# Reading a nanobody's interface with the AbiEi antitoxin

The surface this nanobody covers is a run of β-strand with mixed hydrophobic and acidic side chains, the loop leading into it, and a neighboring helix. The target is AbiEi, a transcriptional regulator and type IV antitoxin. All structures and binding effects here are computed rather than measured, so they may be mistaken.

Target sequence: MIKIDKMKNEFKKHGGVLKTSELNGLGFSSRKINKLMEEGIISRIKHGFYELTDYIPKEEVIIARLFPEAVIFLESAMLNYGYTDRIPPAWQIAVDKNSQKTKYDIEYPLIEPFYLEPKFIDIGIDIIQVDGVEVKIYDRDRTICDVLRYEKKLEEEVFTNAIKRYVEDSKKNVRKLFEYAIIFNIKNKVQTYIRVWL

Starting nanobody: QVQLVESGGALVQPGGSLRLSCAASGFTVRLYIMRWYRQAPGKEREWVAGMPTSPDRNSYEDSVKGRFTISRDDARNTVYLQMNSLKPEDTAVYYCNVDNGRNYWGQGTQVTVSS

Predicted complex (target, then binder):
């Protein structure tokens, strides 16, 4: 009774997702975890990760808990900043190009991993708080650099709207934009699509 | 190459204040998440504070909230940890940290809080 209440509080601290080691740290052996699943108190999200049966964690919380190295990317980041009204059919995340692709094979939530060079993953990361969980997301100015870098993947309307809204965004940091542009070797695209409106 | 050099650690009485510095080279601090960690004797290294690339998103471990402030000076490429109302349990080696393709740490600076 009290032990189950401690478990539920621990789930709440992690946005409704716990891993095996965290349950073990609360005194739940593998046998006890299996019994909780048989009783319908918890459910497995994937091997080693659990949720309460009566609580559905937010999708970005699941992503952050399962893949703490992943960064919300491209259209999914654009949505956060209001640079698009379209909800991508899968969460776009940036991950290390050297990762095993099977690591990201999950049925829910739908994710689309983009495999980046490790040195490019760590540039421009911001943190948002969702239900007590830190979720990695690229900042505004890095996000627009990614829009420029992935122009061919984006529909023209999505690309054009993102640029227009960024130019009009008072929270943009043009100095950071140009610093990123140098790092990603896209100064010509920034000149072409953005500088003329500044 | 990426380098982080911490300084400012000292012996201080309870209730005192210190400012730690982390001088960074080989990268621009404002474009990366900068973090402070600490390690007390016989304990694992624990996260203390984080500064993401957006200025209003700094975060702190619960026991230091309201007492510690992470900040940076972009012109000096330096990250600070202002520590106020210091307690004996804050005694630790403090480390600056960045992820830049791999995980980088400074050498650490010793903070000792005792009367």
């Amino acid at each position: 009774m009290i032990k189950i209440d401690k478990m539920k509080n621990e789930f709440k601290k992690h946005g409704g997702v716990l891993k095996t080691s965290e349950l073990n740290g609360l005194g739940f052996s593998s046998r006890k975890i299996n019994k909780l699943m048989e009783e319908g108190i918890i459910s497995r999200i994937k091997h080693g990760f659990y949720e309460l049966t009566d609580y559905i964690p937010k999708e970005e919380v699941i992503i952050a808990r399962l893949f703490p190295e992943a960064v919300i990317f491209l259209e999914s980041a654009m949505l956060n900043y209001g640079y698009t009204d379209r909800i991508p059919p899968a969460w776009q995340i940036a991950v290390d190009k050297n990762s095993q692709k099977t690591k990201y094979d999950i049925e829910y939530p739908l994710i689309e991993p983009f495999y980046l060079e490790p040195k490019f993953i760590d540039i421009g990361i911001d943190i948002i708080q969702v239900d007590g969980v830190e979720v990695k997301i690229y900042d505004r100015d890095r996000t627009i650099c990614d829009v420029l870098r992935y122009e061919k993947k984006l529909e023209e309307e999505v690309f054009t709207n993102a640029i227009k809204r960024y130019v009009e965004d008072s929270k943009k940091n043009v100095r950071k934009l140009f610093e990123y542009a140098i790092i990603f070797n896209i100064k010509n695209k920034v000149q072409t699509y953005i500088r003329v409106w500044l | 190459q990426v380098q982080l050099v911490e300084s400012g650690g000292a012996l201080v009485q309870p209730g005192g204040s210190l400012r730690l510095s982390c001088a960074a080279s080989g990268f621009t601090v404002r474009l990366y998440i900068m973090r402070w960690y600490r390690q007390a004797p016989g304990k694992e290294r624990e996260w203390v504070a984080g500064m993401p690339t957006s200025p209003d998103r700094n975060s702190y471990e619960d026991s230091v909230k309201g007492r510690f402030t992470i900040s940076r000076d972009d012109a000096r490429n330096t990250v600070y940890l202002q520590m106020n109302s210091l307690k004996p349990e804050d005694t630790a080696v403090y480390y600056c940290n960045v992820d830049n393709g791999r995980n980088y740490w400074g050498q650490g600076t010793q903070v000792t809080v005792s009367s």

Numbering is sequential along each chain, with no antibody scheme. Changes are always in the binder, and each variant is compared with the parent sequence, meaning the best design so far.

## 1. N100I

N100 in CDR3 only grazes target K119 and D122. With isoleucine here, computed binding goes down. I100 still brushes D122, but binder D99 stops packing against that residue. A hydrophobic side chain probably has little to gain at this charged edge.

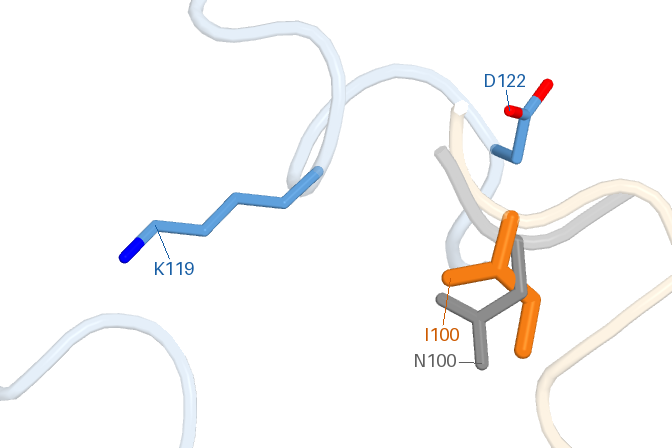
N100I beside target K119 and D122, with the old side chain gray, the new one orange and target residues blue. Here and below, any dashes link polar atoms that lie close in one sampled model; the text counts only contacts that most of the models share.

## 2. Y32N

Y32 in CDR1 rests against target D122 and I123. Asparagine is predicted to destabilize the complex severely. No reliable binding pose emerges, which suggests that the small amide cannot replace the ring's broad contact with the loop.

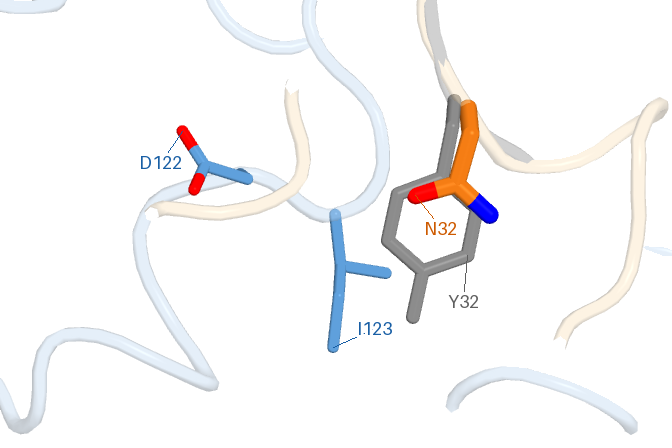
Y32N with target D122 and I123.

## 3. L31I, R35N and S54Q

L31 in CDR1 packs against target K176 and Y180 and forms a backbone hydrogen bond with G124. R35 sits near the like-charged target K136, and S54 in CDR2 hydrogen bonds to D126. Computed binding drops sharply. The variant has no dependable pose, and no single change can be blamed.

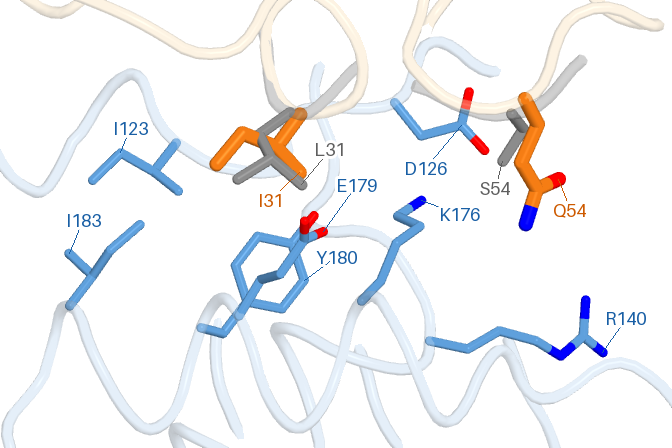
L31I and S54Q with target residues including D126, K176 and Y180.

## 4. T53N

T53 in CDR2 lies against target G124 and I125, hydrogen bonding to the I125 backbone, D139 and K176. The predicted result is a large destabilization, with no convincing pose. Asparagine is also polar, so the site probably depends on threonine's particular shape and hydroxyl placement.

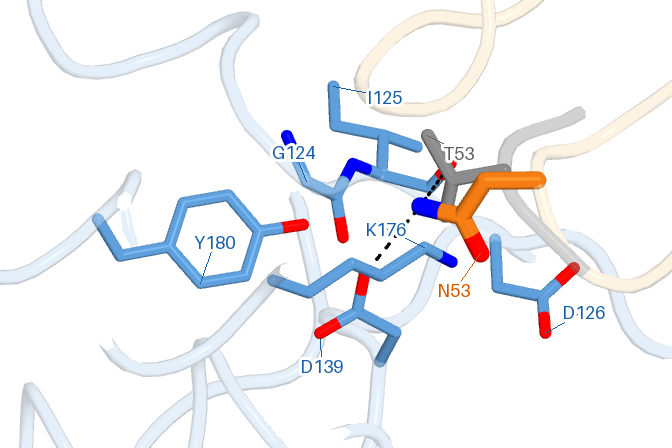
T53N with target residues including G124, I125 and D139.

## 5. R30S, S54N and R57S

R30 in CDR1 forms a salt bridge with target E179 but presses against the positive R175. In CDR2, S54 hydrogen bonds to target D126, while R57 forms a salt bridge with D126 and a hydrogen bond to the I127 backbone.

Computed binding goes up, and this becomes the parent sequence. S30 just brushes K176, N54 packs and hydrogen bonds with D126, and S57 hydrogen bonds to D126 and the I127 backbone. Relieving repulsion from R175 may help, though the changes are not tested separately.

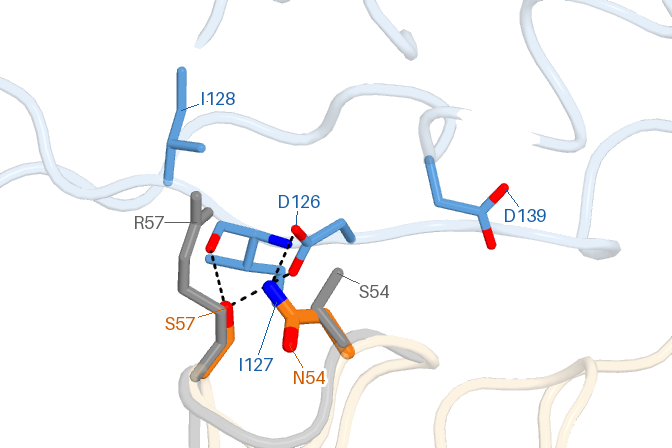
R57S and S54N with target D126, I127, I128 and D139.

## 6. N100I

In the updated parent sequence, N100 makes only glancing contact with target D122. Isoleucine is predicted to destabilize the complex, as it did before. Its contact is equally faint, so the cause may be a poor match to the polar surroundings or an effect on CDR3's shape.

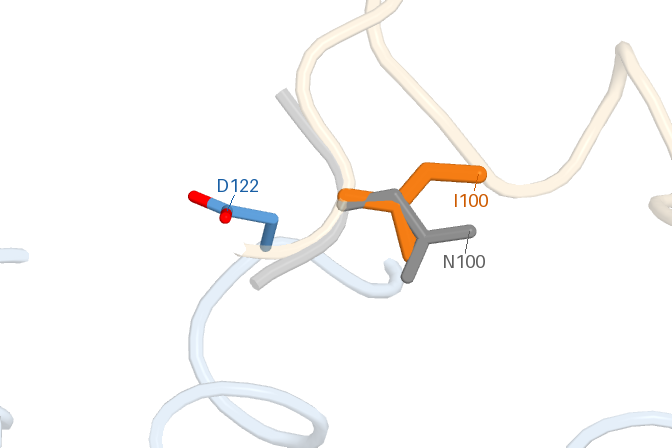
N100I beside target D122.

## 7. S57N

S57 hydrogen bonds to target D126 and the I127 backbone. Asparagine is predicted to stabilize the complex and is carried forward. It keeps the same partners, so the contacts don't explain the gain, although the longer amide might reach them with better geometry.

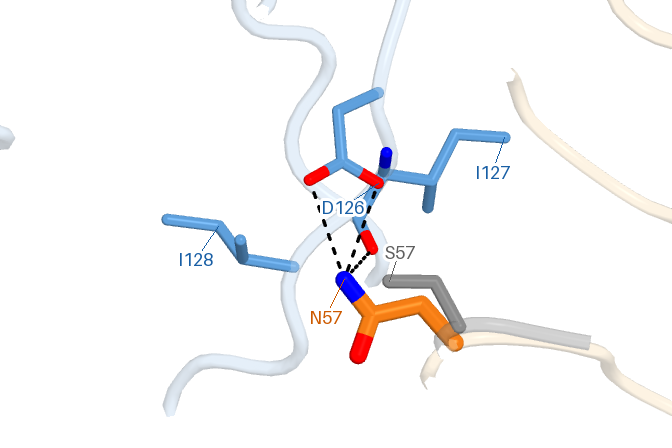
S57N with target D126, I127 and I128.

## 8. N103R

N103 in CDR3 has no consistent contact with the target. Computed binding rises with arginine, which joins the parent sequence. R103 makes no lasting contact either, so any benefit is presumably indirect, perhaps through loop conformation or overall charge.

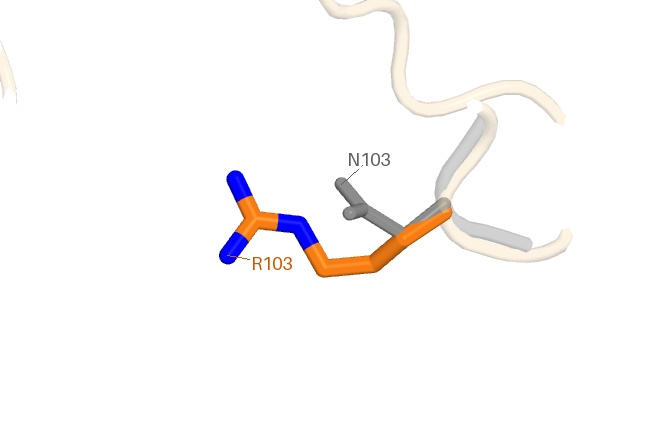
N103R, with no target residue close enough to draw.

## 9. G101Y

G101 in CDR3 hydrogen bonds to target D122 through its backbone. Tyrosine leaves computed binding about the same, so glycine stays. Y101 preserves the bond and adds packing against P118 and K119. There is evidently room for a ring, but the extra contact brings no clear gain.

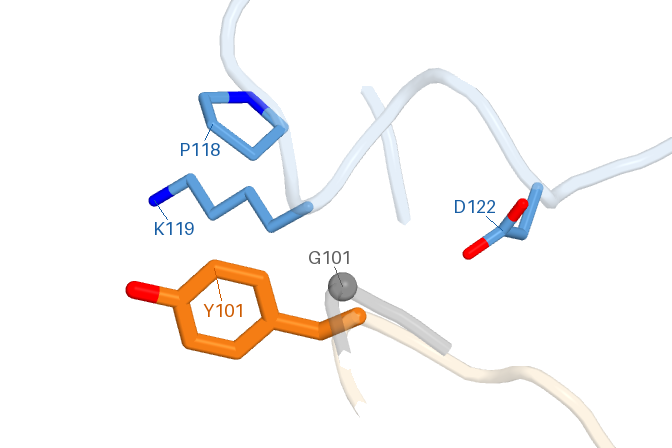
G101Y with target P118, K119 and D122.

## 10. P52I

P52 in CDR2 sits against target D126 and I127. Isoleucine is predicted to destabilize the complex strongly. It touches the same residues, but binder T53 loses its backbone pairing with I125, and binder I33 loses contact with I127. Proline's rigid ring likely holds the loop in register with the target strand.

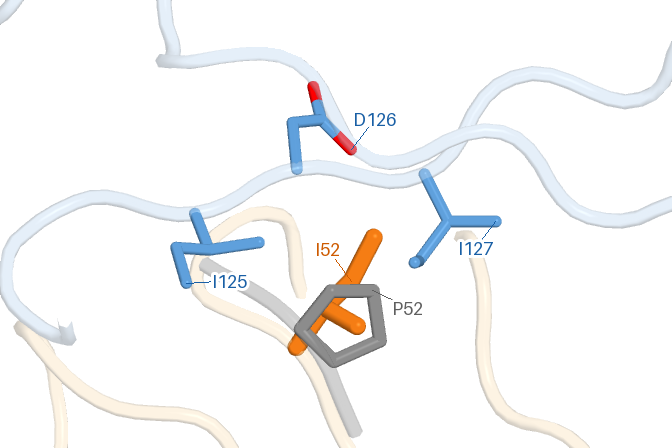
P52I with target I125, D126 and I127.

## 11. T28N, L31I and I33F

In CDR1, T28 skims target E179, L31 packs against K176, E179 and Y180, and I33 covers I125 and I127. Computed binding is essentially unchanged, and the parent sequence stands.

N28 gains a hydrogen bond to E179, while I31 and F33 keep their predecessors' partners. Elsewhere, binder N100 gains a backbone hydrogen bond to D122, binder D99 approaches that like-charged residue, and T53 stops packing on I125. Gains and losses may cancel.

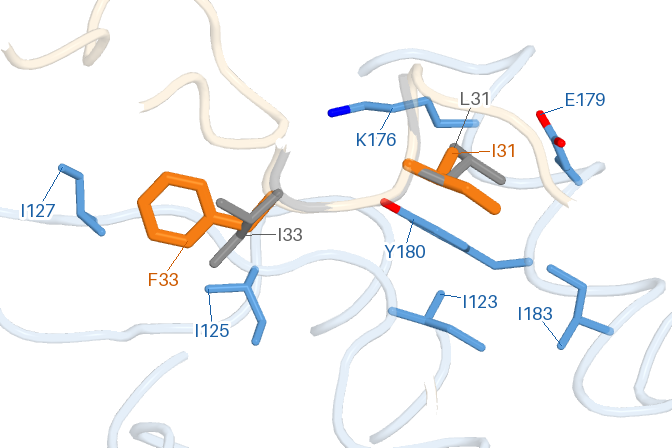
L31I and I33F with target residues including I125, I127 and Y180.

## 12. L31I, T53V and N54R

L31 leans on the target helix, T53 hydrogen bonds to the I125 backbone and D139, and N54 now simply packs against D126. Together the changes send computed binding far down.

I31 loses contact with E179. R54 gains a salt bridge to D126 but sits near the positive target R140. V53 keeps the backbone pairing with I125 but has no hydroxyl for threonine's side-chain hydrogen bonds. That loss is a plausible cause, though it is not isolated.

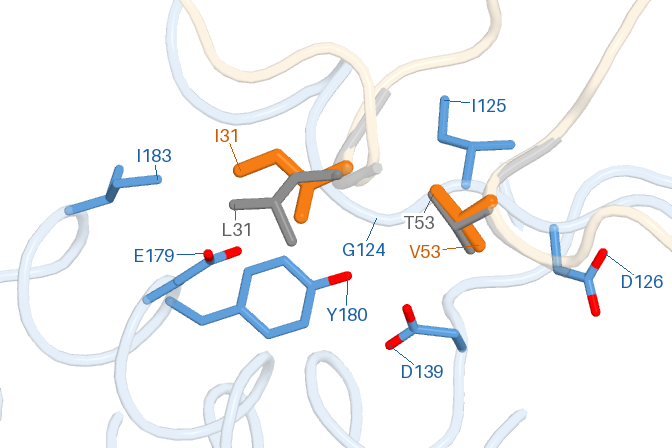
L31I and T53V with target residues including I125, D139 and Y180.

## 13. P52K, T53I and R102W

P52 and T53 lie along the target strand at I125 to I127, while R102 in CDR3 hardly reaches D122. This combination is predicted to be heavily destabilizing, and it yields no credible pose. Positions 52 and 53 are the likelier culprits, since each is sensitive when changed alone.

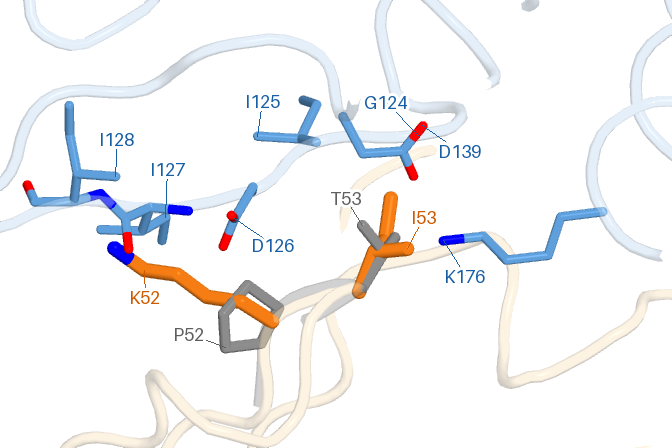
T53I and P52K with target residues including I125, D126, I127 and D139.

## 14. N54P

N54 packs against target D126. With proline, computed binding falls. P54 still touches D126 and binder N100 gains a backbone hydrogen bond to D122, but T53 no longer packs on I125 and binder S59 loses its hydrogen bond to E134. Proline's restricted backbone may shift CDR2.

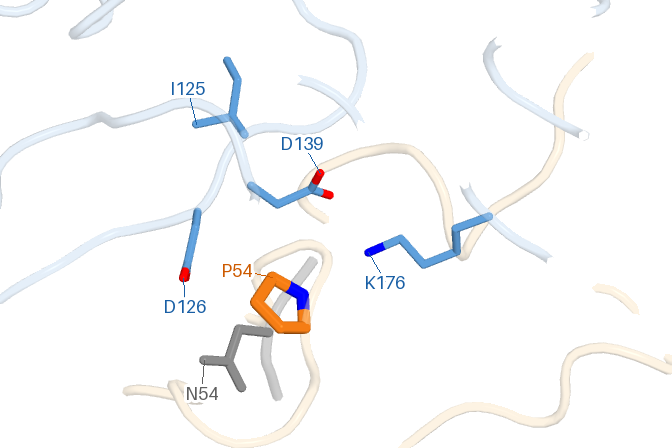
N54P with target I125, D126, D139 and K176.

## 15. N57L

N57 hydrogen bonds to target D126 and the I127 backbone. A large drop in computed binding follows the change to leucine, which can only pack against D126. Binder P52 loses contact with I127, and T53 trades some of its I125 contacts for hydrogen bonds to D126 and K176. Arginine, serine and asparagine all bond to the I127 backbone from here, so a polar side chain seems necessary.

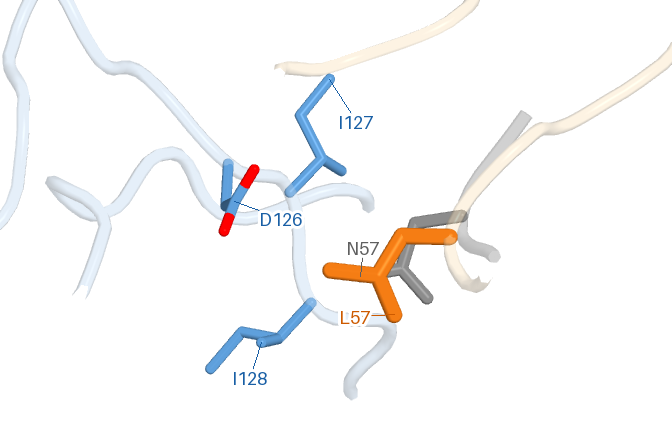
N57L with target D126, I127 and I128.

## 16. G101T

G101 meets target D122 through a backbone hydrogen bond. Threonine is predicted to destabilize the complex greatly. The bond survives, so the contacts offer no explanation. Since tyrosine is tolerated, size alone is an unlikely cause, but branching next to the backbone may strain the loop.

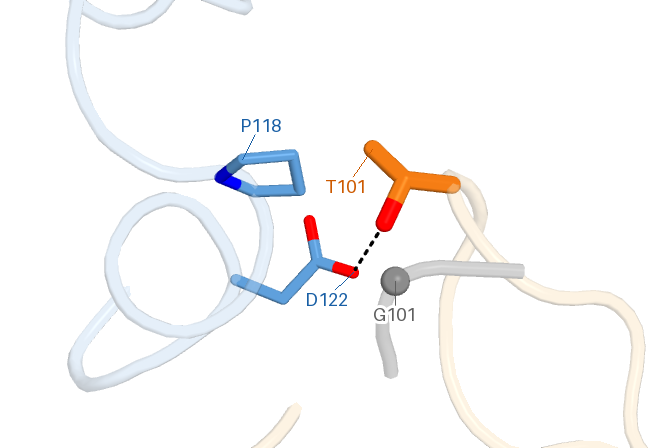
G101T with target P118 and D122.

## 17. L31Q

L31 nestles against target K176, E179 and Y180, with its backbone bonded to G124. Glutamine makes computed binding plunge, leaving no well-defined pose. Despite the charged neighbors, leucine probably uses the Y180 ring and the nonpolar stems of K176 and E179, a surface poorly suited to an amide.

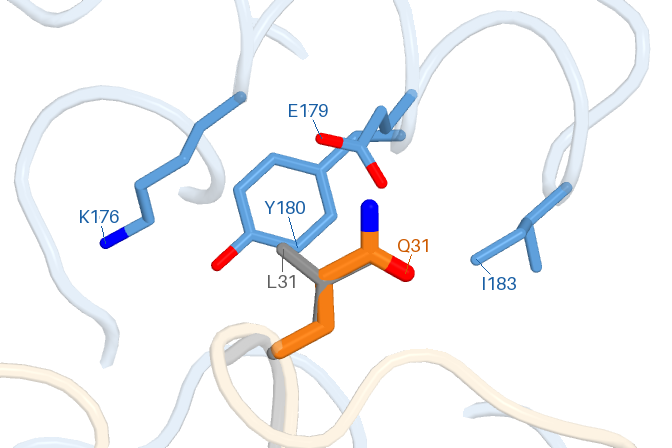
L31Q with target K176, E179, Y180 and I183.

## 18. I33L

I33 covers target I125 and I127. Leucine makes no real difference to computed binding, so isoleucine is retained. L33 covers the same residues. Binder T53 loses some contact with I125, while N100 gains a backbone hydrogen bond to D122 and D99 moves near its like charge. As with phenylalanine, hydrophobic character seems to matter more than exact shape.

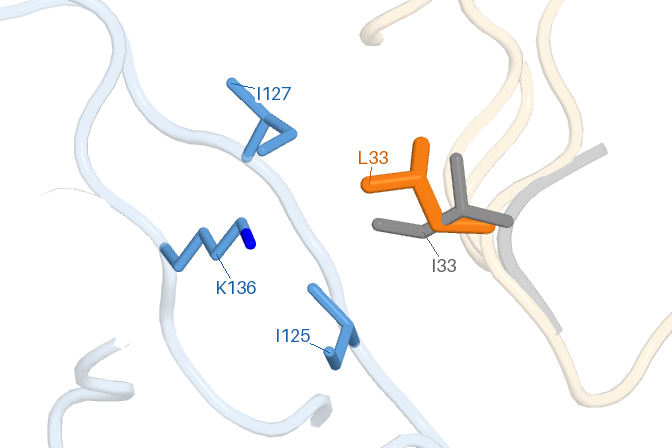
I33L with target I125, I127 and K136.

## What the target wants from a binder

The best design comes from variant 8 and carries R30S, S54N, R57N and N103R relative to the start. It is predicted to bind far better, with a reliably modelled interface.

Final nanobody: QVQLVESGGALVQPGGSLRLSCAASGFTVSLYIMRWYRQAPGKEREWVAGMPTNPDNNSYEDSVKGRFTISRDDARNTVYLQMNSLKPEDTAVYYCNVDNGRRYWGQGTQVTVSS

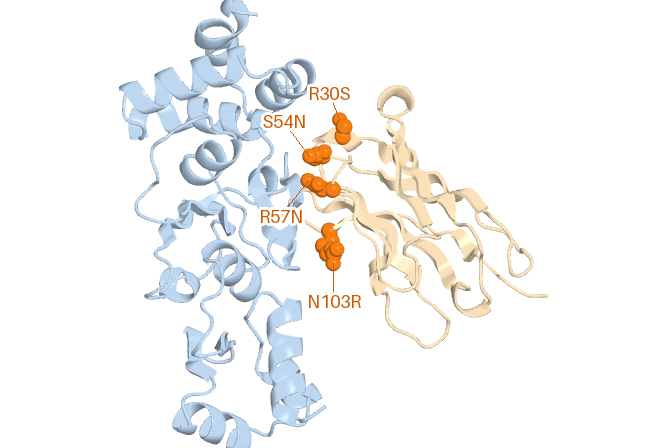
The final complex, with the target pale blue, the binder pale orange and side chains that differ from the start as orange spheres.

The predictions favor a CDR2 held closely against the target strand. That means proline at binder position 52, threonine at 53 bonding to I125 and D139, and a polar side chain at 57 for D126 and the I127 backbone, with asparagine the best of those tried. N54 against D126 and S59 bonded to E134 complete this face.

In CDR1, they favor a hydrophobic residue at 31 against the helix, tyrosine at 32 against D122 and I123, and a hydrophobic residue of fairly free shape at 33 over I125 and I127. In CDR3, glycine or tyrosine at 101 supplies the backbone bond to D122, and arginine at 103 helps without steady contact.

They argue against replacing P52 or T53, and against glutamine at 31, asparagine at 32, proline at 54, leucine at 57, isoleucine at 100 and threonine at 101. Extra contacts are no guarantee either: the design improves in the predictions while giving up its starting salt bridges.